Mutating a minibinder against a bacterial protein

The target was a bacterial nucleotide modification associated domain-containing protein.

Target sequence: MAKMTALKILEEAAALKQQKSKDYQGSQFEEEDYFPFGDLSYMQMVHTKYLRMRSVLNQEHTNFESLEDSLIDMINYCAMWAAYIVNKEQSDE

Starting binder sequence: SNAALDELYEDMVEAYLEEFRATDDEADRELARHSLALLWEQGRRLAERGLISPELAERADRSIREALPDVDLGEEAFRVGRRYLERRAQ

In silico complex, binder last:
Amino acid sequence: MAKMTALKILEEAAALKQQKSKDYQGSQFEEEDYFPFGDLSYMQMVHTKYLRMRSVLNQEHTNFESLEDSLIDMINYCAMWAAYIVNKEQSDE
Amino acid sequence: SNAALDELYEDMVEAYLEEFRATDDEADRELARHSLALLWEQGRRLAERGLISPELAERADRSIREALPDVDLGEEAFRVGRRYLERRAQ
């Protein structure tokens, strides 16, 4: 049986992101309207997943989210943050 | 409202409330306090626009005020996020 790879994990994260985007289709609001503090908002999203993973690793299980679920979410939040930065730089030019 | 946005917002608020209450590191507590003030303001804005449920925003407001009873949350959110709030307000 083939081993899971980082590339396959990235593909899985992308599929999840695409699924969530389809679920929100039809909204006239931009992503930045949901996250009004720019870099700080994206950093908070990523840091929240760090806190969840730290809790799991310290055996402080206060929710049912697995370590893998937190990592997949963090990958997508980091991608969203990076996209925000790129788009911001393009707008400044 | 949007159920995925409700879940994301609630998860962030809960995580920082837990951190604020449990940490013994003053720098981590200060970061959590700043984050909670920003989340309080974010919740107000999201609820006004119908992006999260009003009930969630009210619960978050109550929980954050209970954790930070001596903090002017509006002033703190403005101070911490000023450059982003002023830009968006224009």
């Amino acid at each position: 049986m083939a081993k899971m790879t980082a590339l396959k994990i990235l593909e899985e994260a992308a599929a999840l992101k695409q699924q969530k985007s389809k679920d929100y289709q039809g909204s006239q609001f931009e992503e930045e309207d949901y996250f009004p503090f720019g870099d700080l908002s994206y950093m908070q999203m990523v840091h929240t997943k760090y806190l969840r993973m730290r809790s799991v690793l310290n055996q402080e299980h206060t929710n049912f989210e697995s370590l893998e679920d937190s990592l997949i979410d963090m990958i997508n939040y980091c991608a969203m943050w990076a996209a925000y930065i790129v788009n911001k730089e393009q707008s400044d030019e | 409202s949007n159920a995925a946005l409700d879940e994301l917002y609630e998860d962030m608020v809960e995580a920082y409330l837990e951190e604020f209450r449990a940490t013994d590191d003053e720098a981590d507590r200060e970061l959590a306090r700043h984050s909670l003030a920003l989340l309080w303001e974010q919740g107000r804005r999201l609820a006004e626009r119908g992006l999260i449920s009003p009930e969630l925003a009210e619960r978050a407001d109550r929980s954050i005020r209970e954790a930070l009873p001596d903090v002017d949350l509006g002033e703190e959110a403005f101070r911490v996020g000023r450059r982003y709030l002023e830009r968006r307000a224009q």

None of these binders was made or assayed; all structures and binding effects are predictions.

Step 1. Applied to the starting design, Ser35→Asp/Leu39→Tyr was predicted to disfavor binding strongly. On the binder's second helix, Ser35 had hydrogen-bonded to target Gln44, which Leu39 only grazed. The mutant could not be placed reliably, so its contacts were unknown. A new charge and a bulky ring may have been too much to fit around one glutamine. The starting design remained the running best.

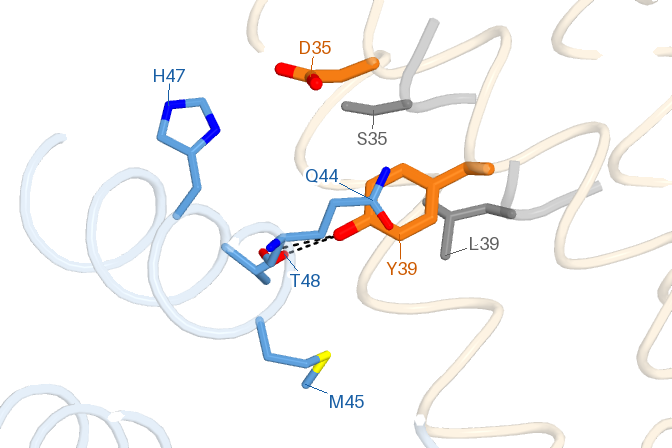
Ser35→Asp/Leu39→Tyr, with old side chains in gray, new ones in orange, and target Gln44, Met45, His47 and Thr48 in blue. Each close-up shows one of several predicted models, with close polar atoms joined by dashes; the text counts only contacts that most of the models share.

Step 2. After Glu19→Arg/Leu51→Arg, the binder was expected to bind far more loosely, and both mutations were dropped. Binder Glu19 had paired with target Arg54 and rested on target Leu51, while the binder's own Leu51, in a loop, lay against target Phe29. No dependable complex emerged. Plausibly, one arginine turned a salt bridge into repulsion and the other brought charge to a nonpolar contact.

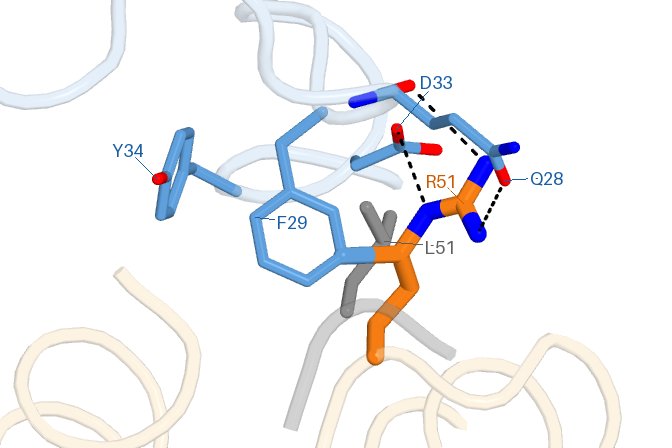
Binder Leu51→Arg beside target Gln28, Phe29, Asp33 and Tyr34.

Step 3. Per the model, binding after Ala4→Ile/Asp11→Tyr moved sharply downward, leaving the running best unchanged. On the binder's first helix, Ala4 had touched target Tyr24, and Asp11 had formed salt bridges with target Lys49 and Arg52. The mutant's position was uncertain. Tyrosine cannot supply that charge pairing, although crowding by isoleucine could also have contributed.

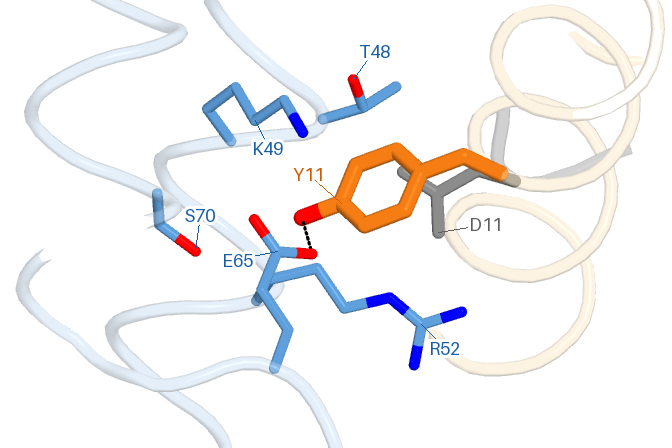
Asp11→Tyr near target Thr48, Lys49 and Arg52.

Step 4. Applied to the running best, Leu38→Gln/Arg87→Lys disfavored predicted binding and was set aside. Binder Leu38 had nestled against target Phe37 and Leu40, whereas binder Arg87 scarcely reached the target. Placing a polar amide on that hydrophobic patch seemed the likelier cost, but there was no trustworthy structure of the mutant complex to check.

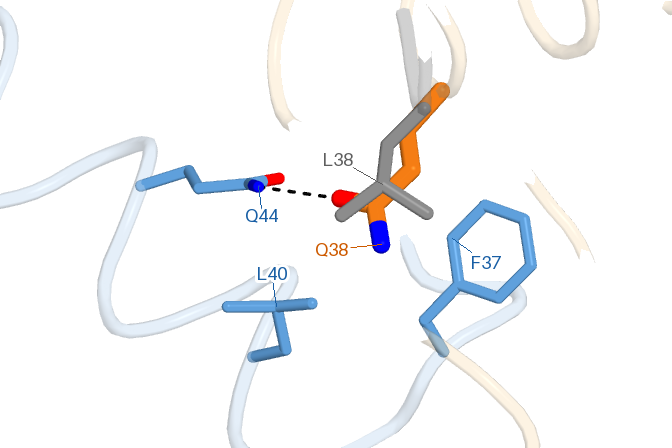
Leu38→Gln with target Phe37, Leu40 and Gln44.

Step 5. After Glu14→Thr/Leu39→Gln, the binder was predicted to bind more loosely, so neither mutation was kept. Gln39 gained a hydrogen bond to target Gln44, but binder Ser35 lost its backbone bond to the same residue. Target Arg52 lost its salt bridges to binder positions 14 and 11, and binder Leu38 slipped off target Leu40. The new bond apparently could not repay these losses.

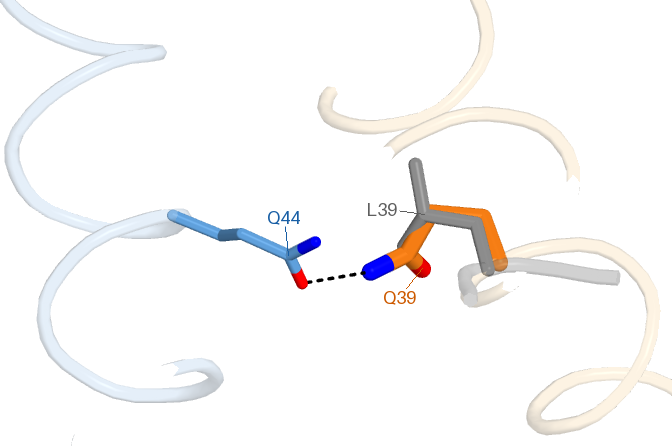
Leu39→Gln next to target Gln44.

Step 6. In the model, binding after binder Leu51→Phe moved neither clearly up nor down. The ring kept the loop's contact with target Phe29 and added target Asp33, while salt bridges from binder Glu14 to target Arg52 and binder Arg88 to target Asp33 disappeared. Gains and losses may have cancelled, and leucine was retained.

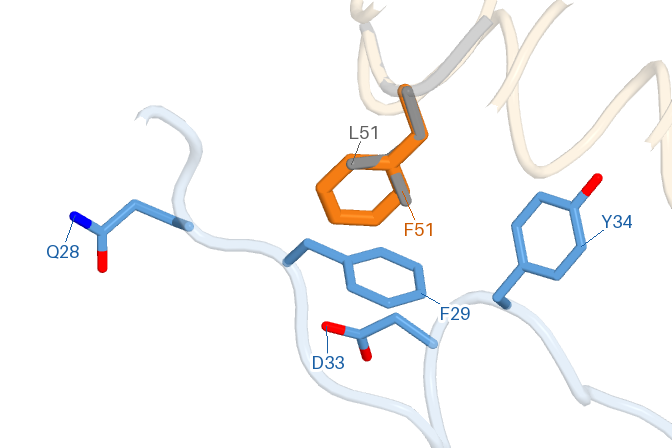
Binder Leu51→Phe among target Gln28, Phe29, Asp33 and Tyr34.

Step 7. Applied to the running best, Leu5→Phe was computed to favor binding and was carried forward. Leucine, near the start of the first helix, had leaned on target Tyr34; phenylalanine reached both Tyr34 and its neighbor Phe35. Binder Arg88 lost its salt bridge to target Asp33, yet the design improved. The mutation came alone, so the gain was its own, probably because a broad ring fitted this aromatic surface better.

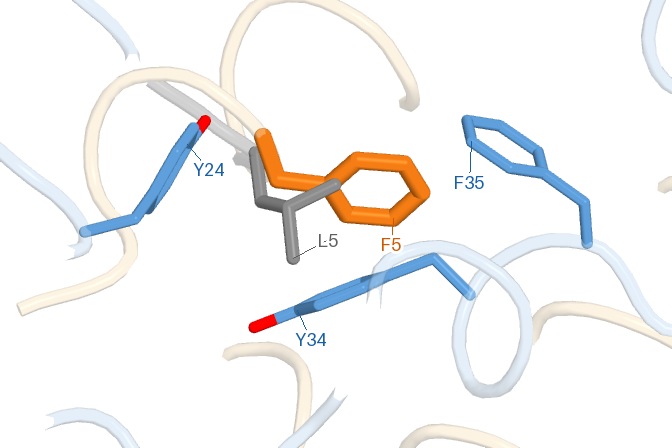
Leu5→Phe with target Tyr24, Tyr34 and Phe35.

Step 8. After Phe5→Glu, the binder was expected to bind much more loosely, and Phe5 stayed. Glutamate touched target Tyr24 and Tyr34 and even hydrogen-bonded to the latter, but no longer reached Phe35. Binder Leu8 and Arg49 also lost packing with target Tyr77 and Asp33, respectively. Stripping water from a carboxylate among aromatic rings probably cost more than the hydrogen bond returned.

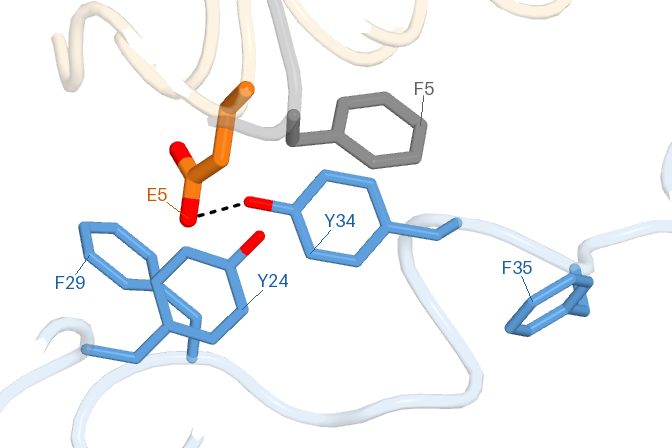
Phe5→Glu amid target Tyr24, Phe29, Tyr34 and Phe35.

Step 9. Per the model, binding after Tyr16→Phe/Gly81→Lys moved upward, giving a new running best. Without its hydroxyl, the first-helix ring lost a hydrogen bond to target His47 but still lay against target His47 and Leu51, and now Gln44 too. Lys81, on the fourth helix, met target Phe37 as binder Tyr84 and Leu85 left it. Binder Arg88 gained a salt bridge to target Asp39. Better packing may explain the gain, though neither mutation could be credited alone.

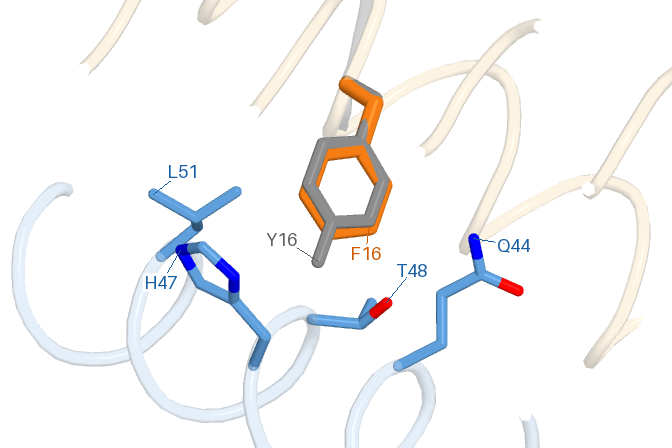
Tyr16→Phe with target Gln44, His47, Thr48 and Leu51.

Step 10. Applied to the running best, binder Leu51→Glu was predicted to disfavor binding and was discarded. Leucine had sat against target Phe29, Asp33 and Tyr34. Glutamate kept both aromatic contacts but put its negative charge close to Asp33, which lost its salt bridge with binder Arg49. Repulsion between the carboxylates was a likely cause.

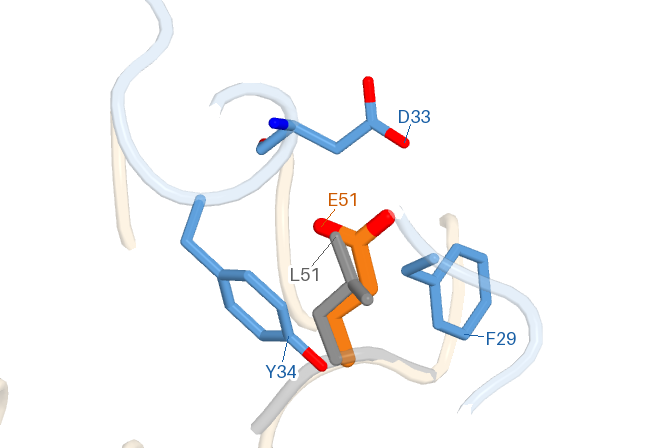
Binder Leu51→Glu near target Phe29, Asp33 and Tyr34.

Step 11. After Glu41→Arg/Lys81→Ala, modelled binding was far looser, and the running best stood. Arg41, on the second helix, touched target Phe37 as glutamate had. Ala81 lost lysine's contact with that ring and only brushed target Leu40. Uncovering Phe37 may have mattered, but so may the charge reversal at position 41; the contacts did not fully explain so large a drop.

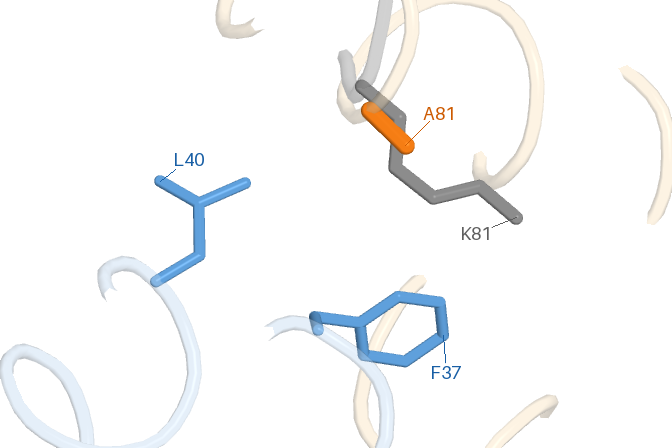
Lys81→Ala beside target Phe37 and Leu40.

Step 12. Computed binding after Phe5→Leu/Phe16→Tyr moved downward from the running best, so both phenylalanines were kept. Leu5 contacted target Tyr24, Phe29 and Tyr34 but not Phe35, and Tyr16 recovered its hydrogen bond to target His47 while leaving Gln44. The result agreed with step 7 and suggested that regaining a hydrogen bond need not offset altered aromatic packing.

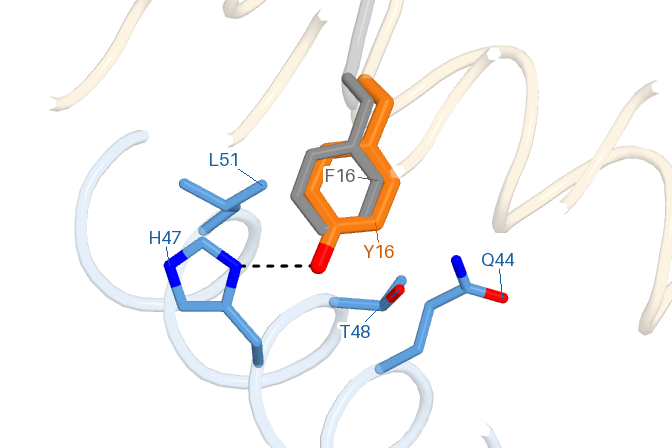
Phe16→Tyr among target Gln44, His47, Thr48 and Leu51.

Step 13. Applied to the running best, Phe5→Leu/Ser35→Thr strongly disfavored predicted binding and was rejected. Leu5 retained only target Tyr34, while Thr35 pressed on target Gln44 without serine's backbone hydrogen bond. The fall exceeded that of step 12, which shared Leu5, hinting that a branched side chain fitted position 35 poorly, although threonine was not tried alone.

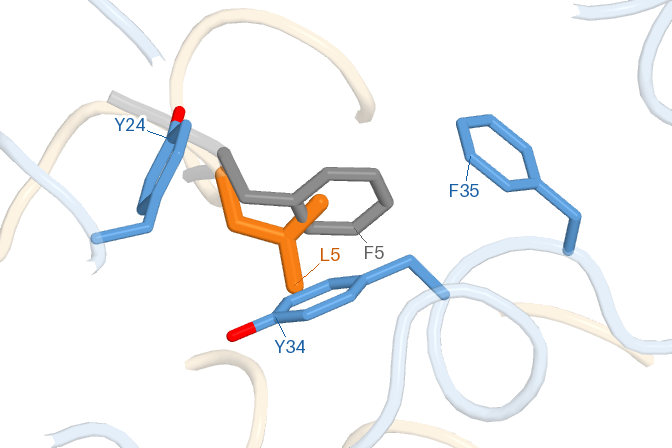
Phe5→Leu with target Tyr24, Tyr34 and Phe35.

Step 14. After Glu19→Ala/Arg88→Met, the binder was expected to bind more loosely, and the pair was dropped. Ala19 still touched target Leu51 but could not pair with target Arg54. Met88 removed a like-charge approach to target Lys88, but also the salt bridge to target Asp39. Binder Asp28 took up the pairing with Arg54, apparently without making up the difference.

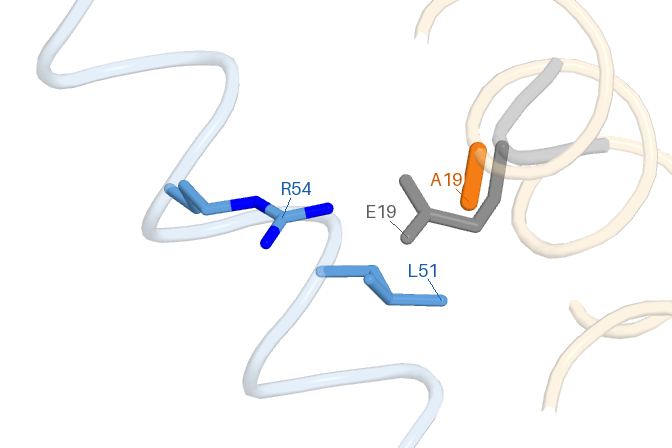
Glu19→Ala next to target Leu51 and Arg54.

Step 15. Per the model, binding after Glu18→Asp/Lys81→Arg stayed about level, and the running best was retained. The shorter Asp18, on the first helix, lost glutamate's salt bridge to target Arg52, while Arg81 covered target Phe37 as lysine had. That salt bridge may have been dispensable, or its loss offset by new packing, such as binder Arg45 against Phe37.

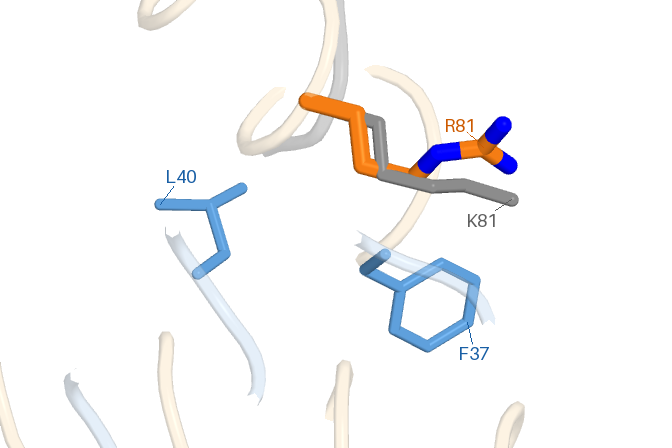
Lys81→Arg beside target Phe37 and Leu40.

Step 16. Applied to the running best, Met12→Gln/Leu31→Thr was predicted to favor binding, and both mutations were adopted. Gln12, on the first helix, preserved methionine's packing against target Met45 and Thr48 and added hydrogen bonds to target Tyr34 and Thr48. Thr31, on the second, largely withdrew from target His47. Binder Phe5 traded target Phe35 for Tyr24 and Glu31, and binder Asp11 lost its salt bridge to target Lys49. An amide that both packed and found polar partners was the plausible benefit, though its effect was not isolated.

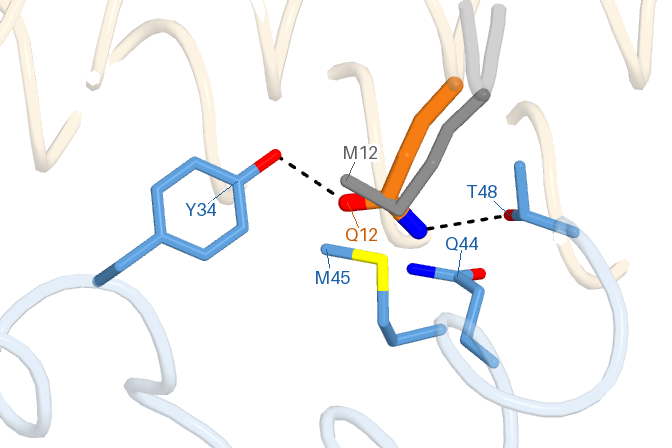
Met12→Gln amid target Tyr34, Gln44, Met45 and Thr48.

Step 17. After Phe5→Met/Asp11→Thr, the binder was computed to bind far more loosely, so neither was kept. Phe5 had spanned target Tyr24, Phe29, Glu31 and Tyr34, of which methionine held only the last. Thr11 touched target Arg52 without aspartate's salt bridge or backbone hydrogen bond, and binder Tyr9 and Gln12 lost their bonds to Tyr34. Removing both ring and charge seemed to unsettle this stretch of the first helix.

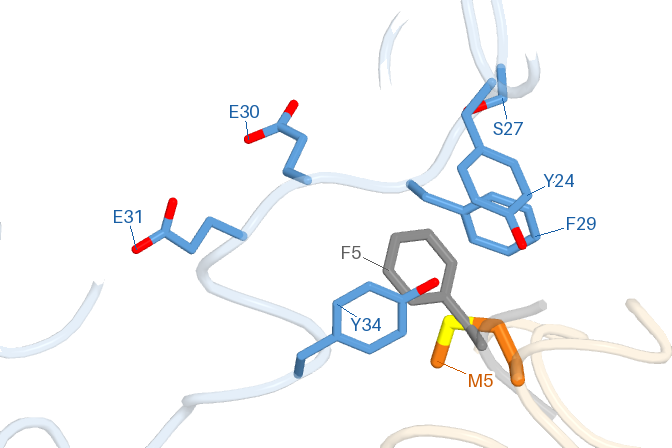
Phe5→Met with target Tyr24, Phe29, Glu31 and Tyr34.

Step 18. In the model, binding after Tyr9→Trp/Asp11→Leu moved steeply downward, and the running best held. Tyr9 had met target Tyr34 through packing and a backbone hydrogen bond; tryptophan found no lasting partner. Leu11 left target Arg52 for Thr48, and binder Gln12 again lost its bond to Tyr34. Every replacement of Asp11 had accompanied a large predicted loss, suggesting that its charge mattered, though a second mutation was always present.

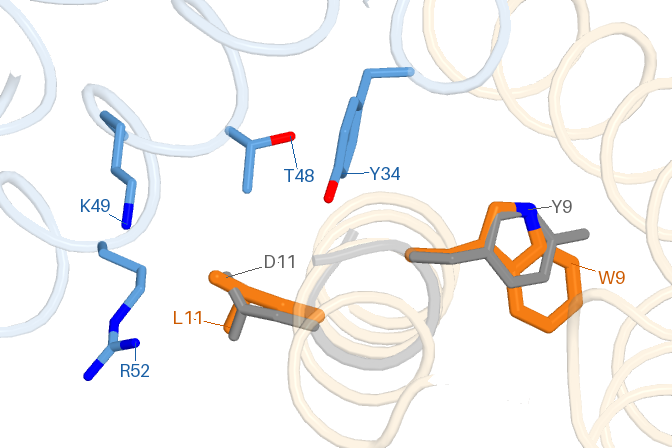
Tyr9→Trp/Asp11→Leu near target Tyr34, Thr48, Lys49 and Arg52.

The best design came from step 16. It carried Leu5→Phe/Met12→Gln/Tyr16→Phe/Leu31→Thr/Gly81→Lys and was predicted to bind far better than the starting design, through a confidently modelled interface.

Final binder sequence: SNAAFDELYEDQVEAFLEEFRATDDEADRETARHSLALLWEQGRRLAERGLISPELAERADRSIREALPDVDLGEEAFRVKRRYLERRAQ

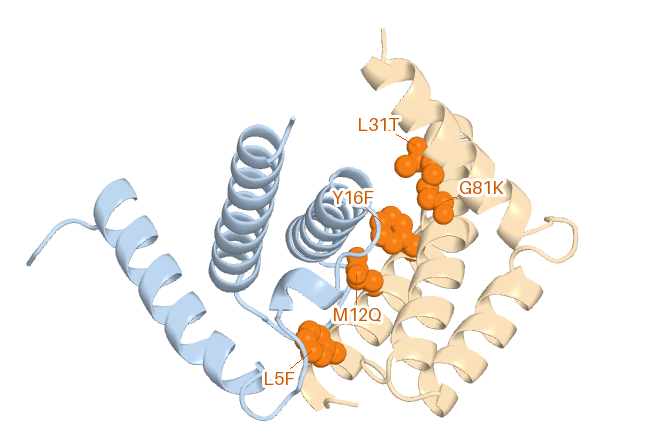
The final complex, with the target in pale blue, the binder in pale orange and side chains that differ from the start as orange spheres.

The predictions favored a binder that covered the target's aromatic patches and complemented the charges around them. On the first helix, the clearest preference was for Phe5 against the surface around target Tyr34. Less directly, they supported Gln12 bonding to target Tyr34 and Thr48, Phe16 against target His47 and Leu51, and acids at binder positions 11, 14 and 19 facing target Arg52 and Arg54. Elsewhere they favored a small Ser35 beside target Gln44, nonpolar Leu38 and a long Lys81 or Arg81 around target Phe37, and leucine or phenylalanine at binder position 51.

They disfavored glutamate at binder positions 5 and 51, each tried alone. Paired mutations also argued against removing Asp11, reversing the charge of Glu19 or Glu41, enlarging Ser35 or making Leu38 polar. New hydrogen bonds appeared to help when the side chain making them also kept its existing packing and its neighbors' main contacts largely survived.